Side-chain requirements of a minibinder against an EthD domain-containing protein

This site on an EthD domain-containing protein from leotiomyceta poses a problem of mixed chemistry. Its strands present phenylalanines alongside glycines, while a helical stretch combines nonpolar side chains with an aspartate and a serine. A binder must cover the greasy surface and also accommodate polar groups that would otherwise interact with water.

Target sequence: MGFNATVLYPNEPDTTFDMKYYLSNHMPLVEERFKKYGLKSWEVIQFYDTAAGGSSAQQQKQSGEEKPPFVTGCTLVWDSPDQLGAAMSSEDAKPVLDDIKNFCNKGPVFLGGQVVGKSST

Starting minibinder, 67 residues: SPYGSREAMIRALKEILRRAEPHNPILLFLIEQSESKEILRKFARFFLENFPVSPEDRRILEEIANQ

Predicted starting complex, target first:
């Protein structure tokens, strides 16, 4: 079973996040710099509002008042935490970390974990 | 060397990280989970290059990095 590192960018009142830059510049940089340490794949999620509606049937939409706690998440797929450790203790880490200011004014929250189950499909 | 075992290296690096960069959960996690002295030596070199550390902590990091 593998190791996943998930980064989540906080959704605070002043958060800015540039998804176009993230996908077109940041993620290619991450792949370029981290693939040699064993990065297998990545997925990026843009989170939607999940607020319940309560207005008329035709207008049963949330105006964005109940926002998700994070605007964006990225899961990086590895085989072990030592692979990410090698990447993060290398010269390749700094360019990746220094690039964050180009797409987000908030630092990510990090979650690392062992993959303990997945579907076969 | 008091830093010869993986566990001793982990303890030292975690203490230095707490002093130099007190809220860094990514590095704390990765140091704790390291299975390799080579990775821990690389973290010591990384700290030397990227964090302001006291003279005593610099000596410890250099000892870890060079063993």
């Amino acid at each position: 079973m593998g190791f996943n590192a998930t980064v989540l960018y906080p959704n605070e009142p002043d958060t800015t996040f540039d998804m176009k830059y993230y996908l077109s510049n940041h993620m290619p940089l991450v792949e370029e710099r981290f693939k040699k340490y064993g990065l297998k794949s990545w997925e990026v999620i843009q989170f939607y509002d999940t607020a319940a509606g309560g207005s008329s049937a035709q207008q049963q939409k949330q105006s964005g008042e109940e926002k998700p706690p994070f605007v964006t998440g990225c899961t990086l797929v590895w085989d072990s935490p030592d692979q990410l450790g090698a990447a993060m203790s290398s010269e390749d880490a700094k360019p990746v970390l220094d690039d964050i200011k180009n797409f987000c004014n908030k630092g990510p929250v990090f979650l690392g974990g062992q993959v303990v189950g997945k579907s076969s499909t | 060397s008091p830093y010869g075992s993986r566990e001793a290296m982990i303890r030292a690096l975690k203490e230095i990280l707490r002093r130099a960069e007190p809220h860094n959960p990514i590095l704390l996690f990765l140091i704790e989970q390291s299975e390799s002295k080579e990775i821990l030596r690389k973290f010591a070199r990384f700290f030397l290059e990227n964090f302001p550390v006291s003279p005593e902590d610099r000596r410890i990091l250099e000892e870890i990095a060079n063993q």

Structures and outcomes alike are computed rather than measured, so every statement about binding is a prediction from a modelled interface.

Initially, binder helix 2 places I26 against target F110, F29 against target F3 and G112, L30 against target L84, G85 and M88, and Q33 against target P81. In the following loop, E35 makes a backbone hydrogen bond to target D82. From helix 3, I39 meets target D82 and A86, F43 meets target G85 and S89, and F46 also touches S89. Each design mutates the best binder so far, called the incumbent.

Design 1, E35->Y with F46->L, is predicted to lower affinity sharply. The mutations replace the loop residue bonded to target D82 and a helix 3 ring resting on target S89. The variant cannot be placed reliably on the target, so its contacts are unknown, and neither mutation can be blamed alone.

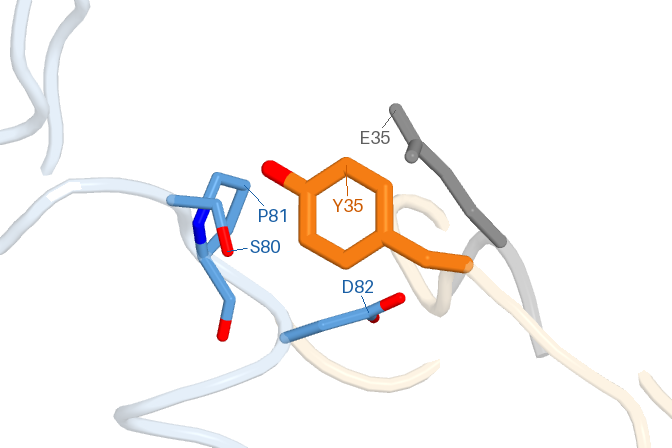
E35->Y laid onto the earlier pose near target S80, P81 and D82, with the old side chain gray, the new one orange and target residues blue. Each close-up shows one of several predicted models, with close polar atoms joined by dashes; a bond that most other predictions lack is treated as absent in the text.

For design 2, I26->K with F29->Y, the takeaway is that predicted binding deteriorates greatly. Both original helix 2 residues cover the target's strands, and no dependable pose emerges after their replacement. A charge beside target F110 or a hydroxyl near target F3 and G112 could be costly to bury, but the two effects are not separated.

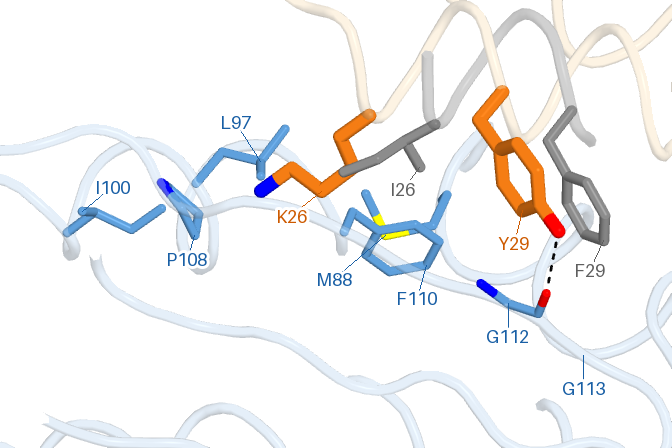
I26->K and F29->Y, with target residues including M88, F110, G112 and G113.

Swap in Q33->L, and design 3 is modelled as a much stronger binder. This helix 2 position touches target P81 before and after, and leucine plausibly suits the nonpolar proline ring better than an amide does. Elsewhere, binder E35 gains contact with P81, binder S36 a hydrogen bond to target D82, and binder I39 contact with target G85, so some benefit may be indirect. This design becomes the incumbent.

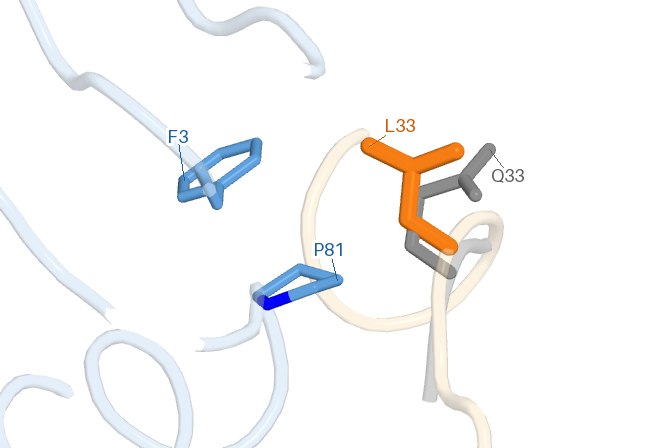
Q33->L beside target F3 and P81.

Design 4, E35->V, is computed to be strongly affinity-lowering. The loop glutamate lies against target P81 and D82, making its backbone hydrogen bond despite the neighboring negative charge. Valine removes that repulsion, yet yields no reliable pose. Branching close to the backbone may disfavor the loop shape that supports the bond.

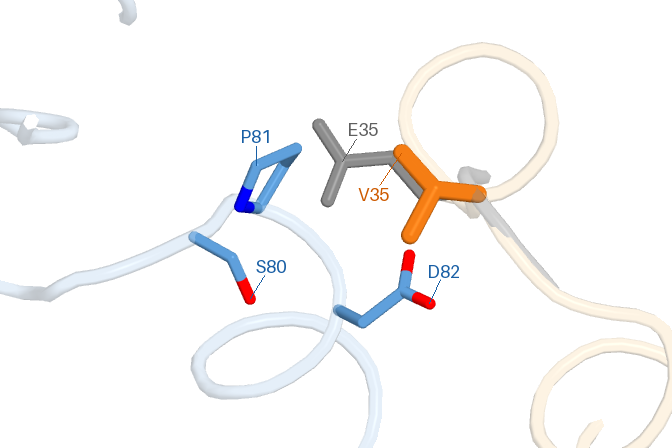
E35->V laid onto the earlier pose near target S80, P81 and D82.

The result for design 5, S34->A, is that predicted binding improves. Serine and alanine at this loop position both only graze target D82, so the contacts do not explain the gain. The mutation is carried forward alongside L33.

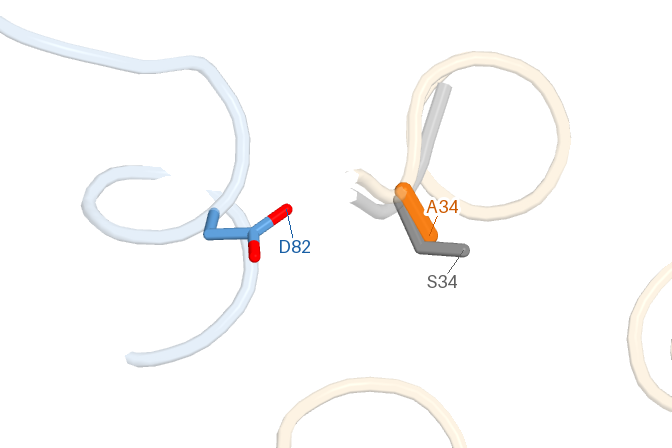
S34->A near target D82.

With L30->K, design 6 ends up a far weaker binder in the prediction. The helix 2 leucine sits among target L84, G85 and M88, whereas the lysine variant has no trustworthy placement. This nonpolar patch probably offers little to compensate a charged amine for losing its water.

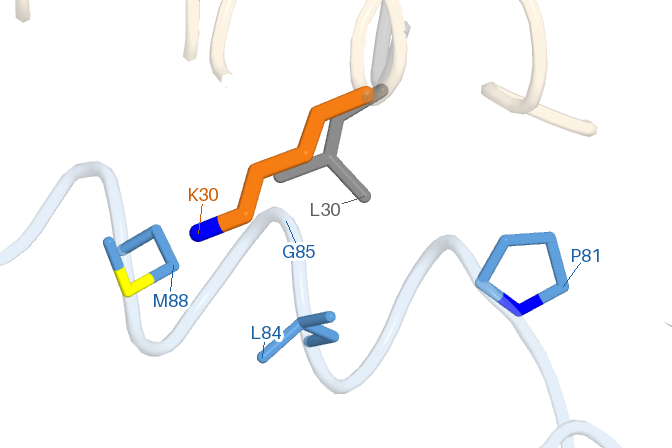
L30->K laid onto the earlier pose near target P81, L84, G85 and M88.

Design 7, L30->I, is predicted to reduce affinity. Isoleucine retains target L84 and M88 but exchanges target G85 for F110, and binder K42 loses contact with target A86 and S89. Because the two side chains match in size and are both hydrophobic, the cost likely comes from moving the branch point.

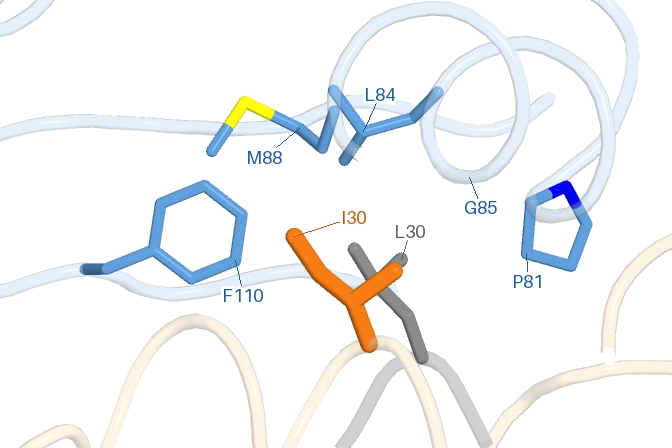
L30->I among target P81, L84, G85, M88 and F110.

For design 8, L30->Y, the computed verdict is that binding deteriorates severely. Leucine's fit against target L84, G85 and M88 gives way to an uncertain pose. A rigid ring with a polar tip may be too bulky for the space over this helix.

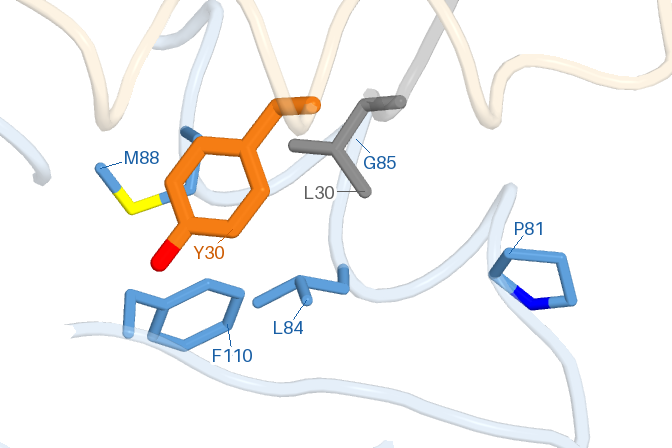
L30->Y with target P81, L84, G85, M88 and F110.

Introduce L33->Q with K42->R, and design 9 is expected to bind more strongly. The restored glutamine keeps target P81 but gives up the contact that the incumbent's leucine makes with target F3. On helix 3, lysine simply rests against target A86 and S89, while arginine touches A86 and hydrogen-bonds to its backbone and to S89. The guanidinium group's several donors offer a plausible explanation, although K42->R is never tested alone. The new incumbent carries Q33, A34 and R42.

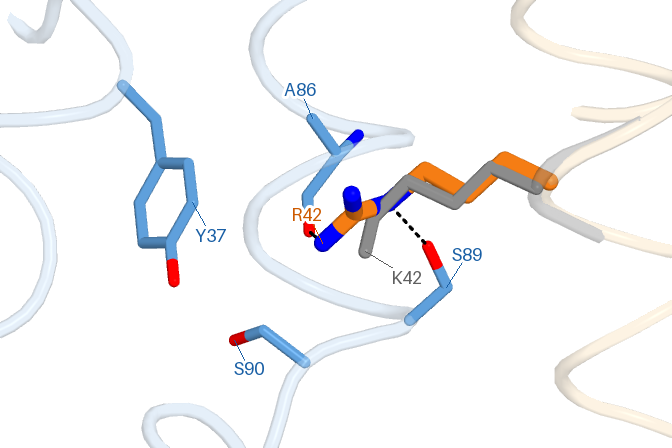
K42->R with target Y37, A86, S89 and S90.

Design 10, S36->E, is modelled as affinity-lowering. The loop serine makes both a backbone and a side-chain hydrogen bond to target D82. Glutamate keeps only the former and brings a negative charge close to the aspartate, while binder E35 loses target P81. Trading a hydrogen-bond donor for repulsion probably accounts for the decline.

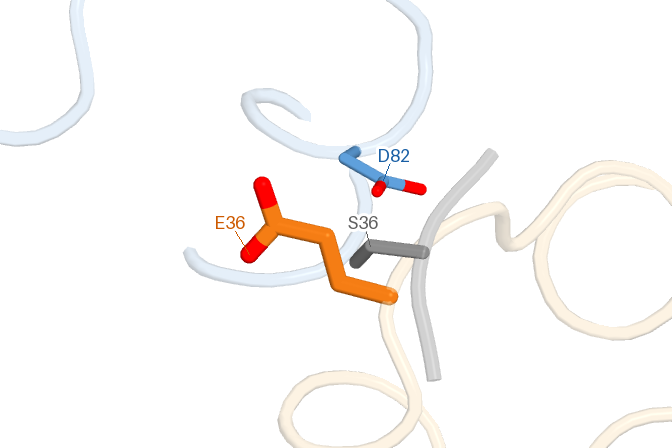
S36->E beside target D82.

The takeaway for design 11, L30->V, is a steep fall in predicted binding. Valine still reaches target L84 and M88 but loses target G85, and new contacts from binder L27 and F43 to M88 do not compensate. Isoleucine also loses G85, suggesting that branching near the backbone fits poorly here and that a smaller side chain compounds the problem.

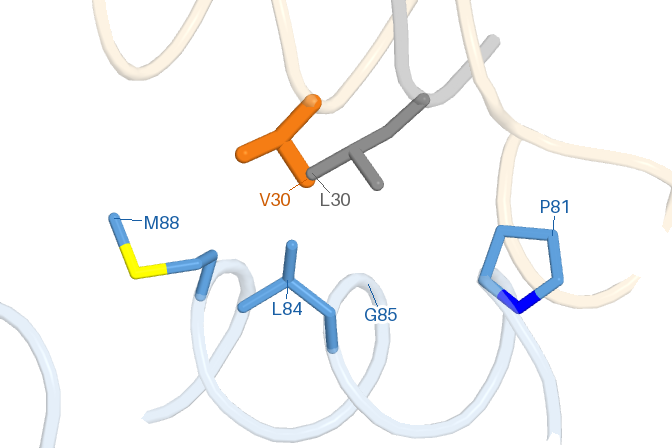
L30->V among target P81, L84, G85 and M88.

Substitute F43->L and F46->M, and design 12 is computed to be a much weaker binder. Both helix 3 positions still touch target S89, but position 43 no longer covers target G85. Binder R42 loses its packing and hydrogen bonds at target A86 and S89, although binder E35 gains contact with target D82. One or both rings may help seat the helix within arginine's reach of its partners.

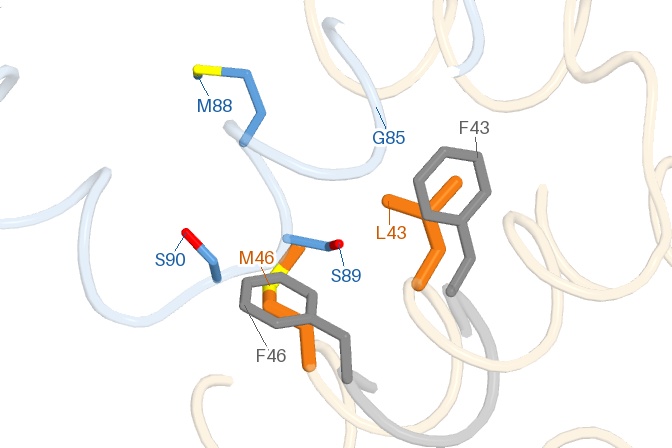
F43->L and F46->M with target G85, M88, S89 and S90.

Design 13, I26->L, is predicted to cut affinity substantially. Either isomer touches target F110, but the neighboring contacts change: binder F29 trades F110 for target G113, and binder L30 loses target G85 and M88. A modest change of shape appears to disturb packing further along helix 2.

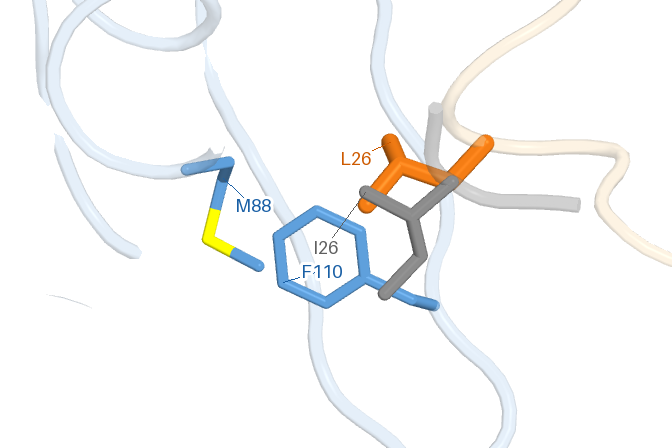
I26->L near target M88 and F110.

For design 14, A34->V, the finding is that modelled binding worsens greatly. Alanine scarcely reaches target D82, whereas valine lies directly against it. The added nonpolar bulk may crowd the loop or shield the carboxylate from water without offering a hydrogen bond.

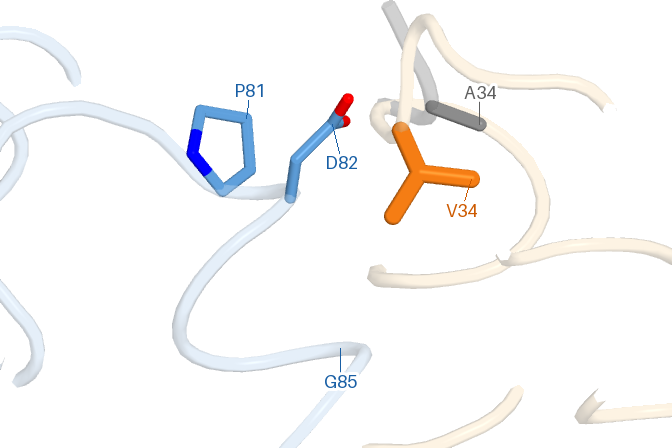
A34->V with target P81, D82 and G85.

Put in F29->V, and design 15 emerges as a weaker predicted binder. The phenylalanine spans target F3, F110 and G112, while valine only brushes F3 and G112. Binder I26 gains target L111, and binder L30 gains target F3 and P81 but loses M88. These adjustments apparently cannot replace a broad ring lying across the strands.

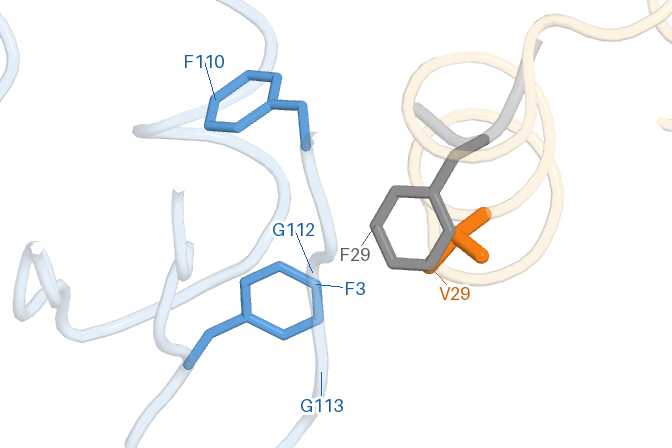
F29->V with target F3, F110, G112 and G113.

Design 16, F46->H, is computed to be roughly affinity-preserving. Histidine maintains the helix 3 contact with target S89 and adds a hydrogen bond to its backbone. The cost of desolvating a more polar ring may offset that bond. The incumbent stays, with F46.

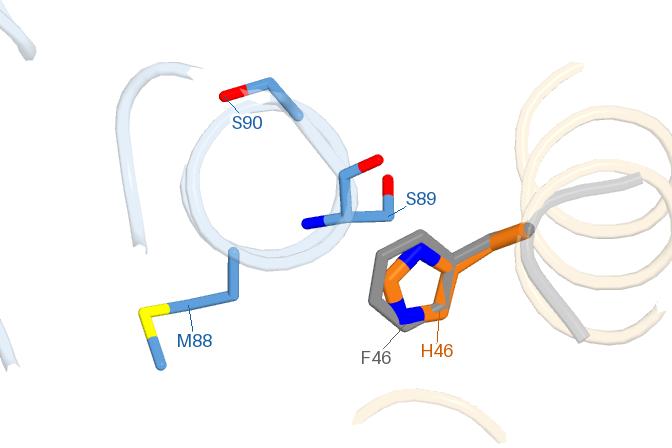
F46->H near target M88, S89 and S90.

The best design overall is design 9, which differs from the start only by S34->A and K42->R, since Q33->L is reversed. Its interface is modelled with confidence, and its predicted binding is far better than that of the starting design.

Final sequence: SPYGSREAMIRALKEILRRAEPHNPILLFLIEQAESKEILRRFARFFLENFPVSPEDRRILEEIANQ

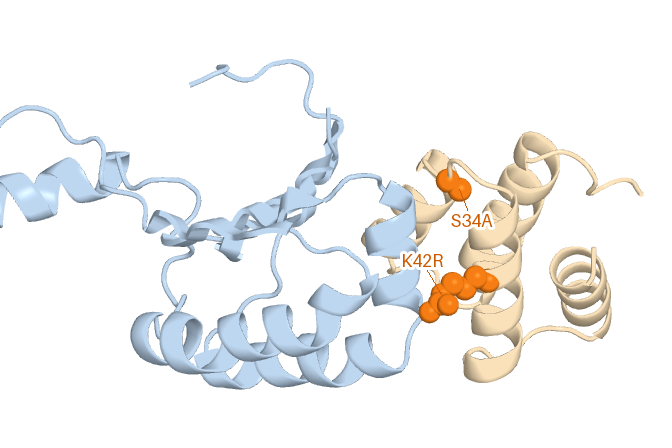
The whole final complex, with the target pale blue, the binder pale orange and the changed side chains, A34 and R42, as orange spheres.

Against this target, the predictions favor a closely fitted nonpolar face on binder helix 2: isoleucine at 26 against target F110, phenylalanine at 29 across target F3, F110 and G112, and leucine at 30 over target L84, G85 and M88. Even exchanging leucine and isoleucine at 26 or 30 is disfavored, as are lysine, tyrosine and valine at 30. Binder position 33 meets target P81 with either glutamine or leucine. Leucine is favored in the only isolated comparison, and its combination with R42 is untested.

Around target D82, the predictions favor a binder loop with a small alanine at 34, glutamate retained at 35 and a hydrogen-bonding serine at 36, avoiding valine at 34 or 35 and another acid at 36. On helix 3, the favored arrangement has I39, which is never varied, against the target helix, and R42 donating hydrogen bonds to target A86 and S89. It also keeps rings at binder positions 43 and 46: replacing both with nonaromatic side chains is disfavored, while histidine at 46 is predicted to serve about as well as phenylalanine.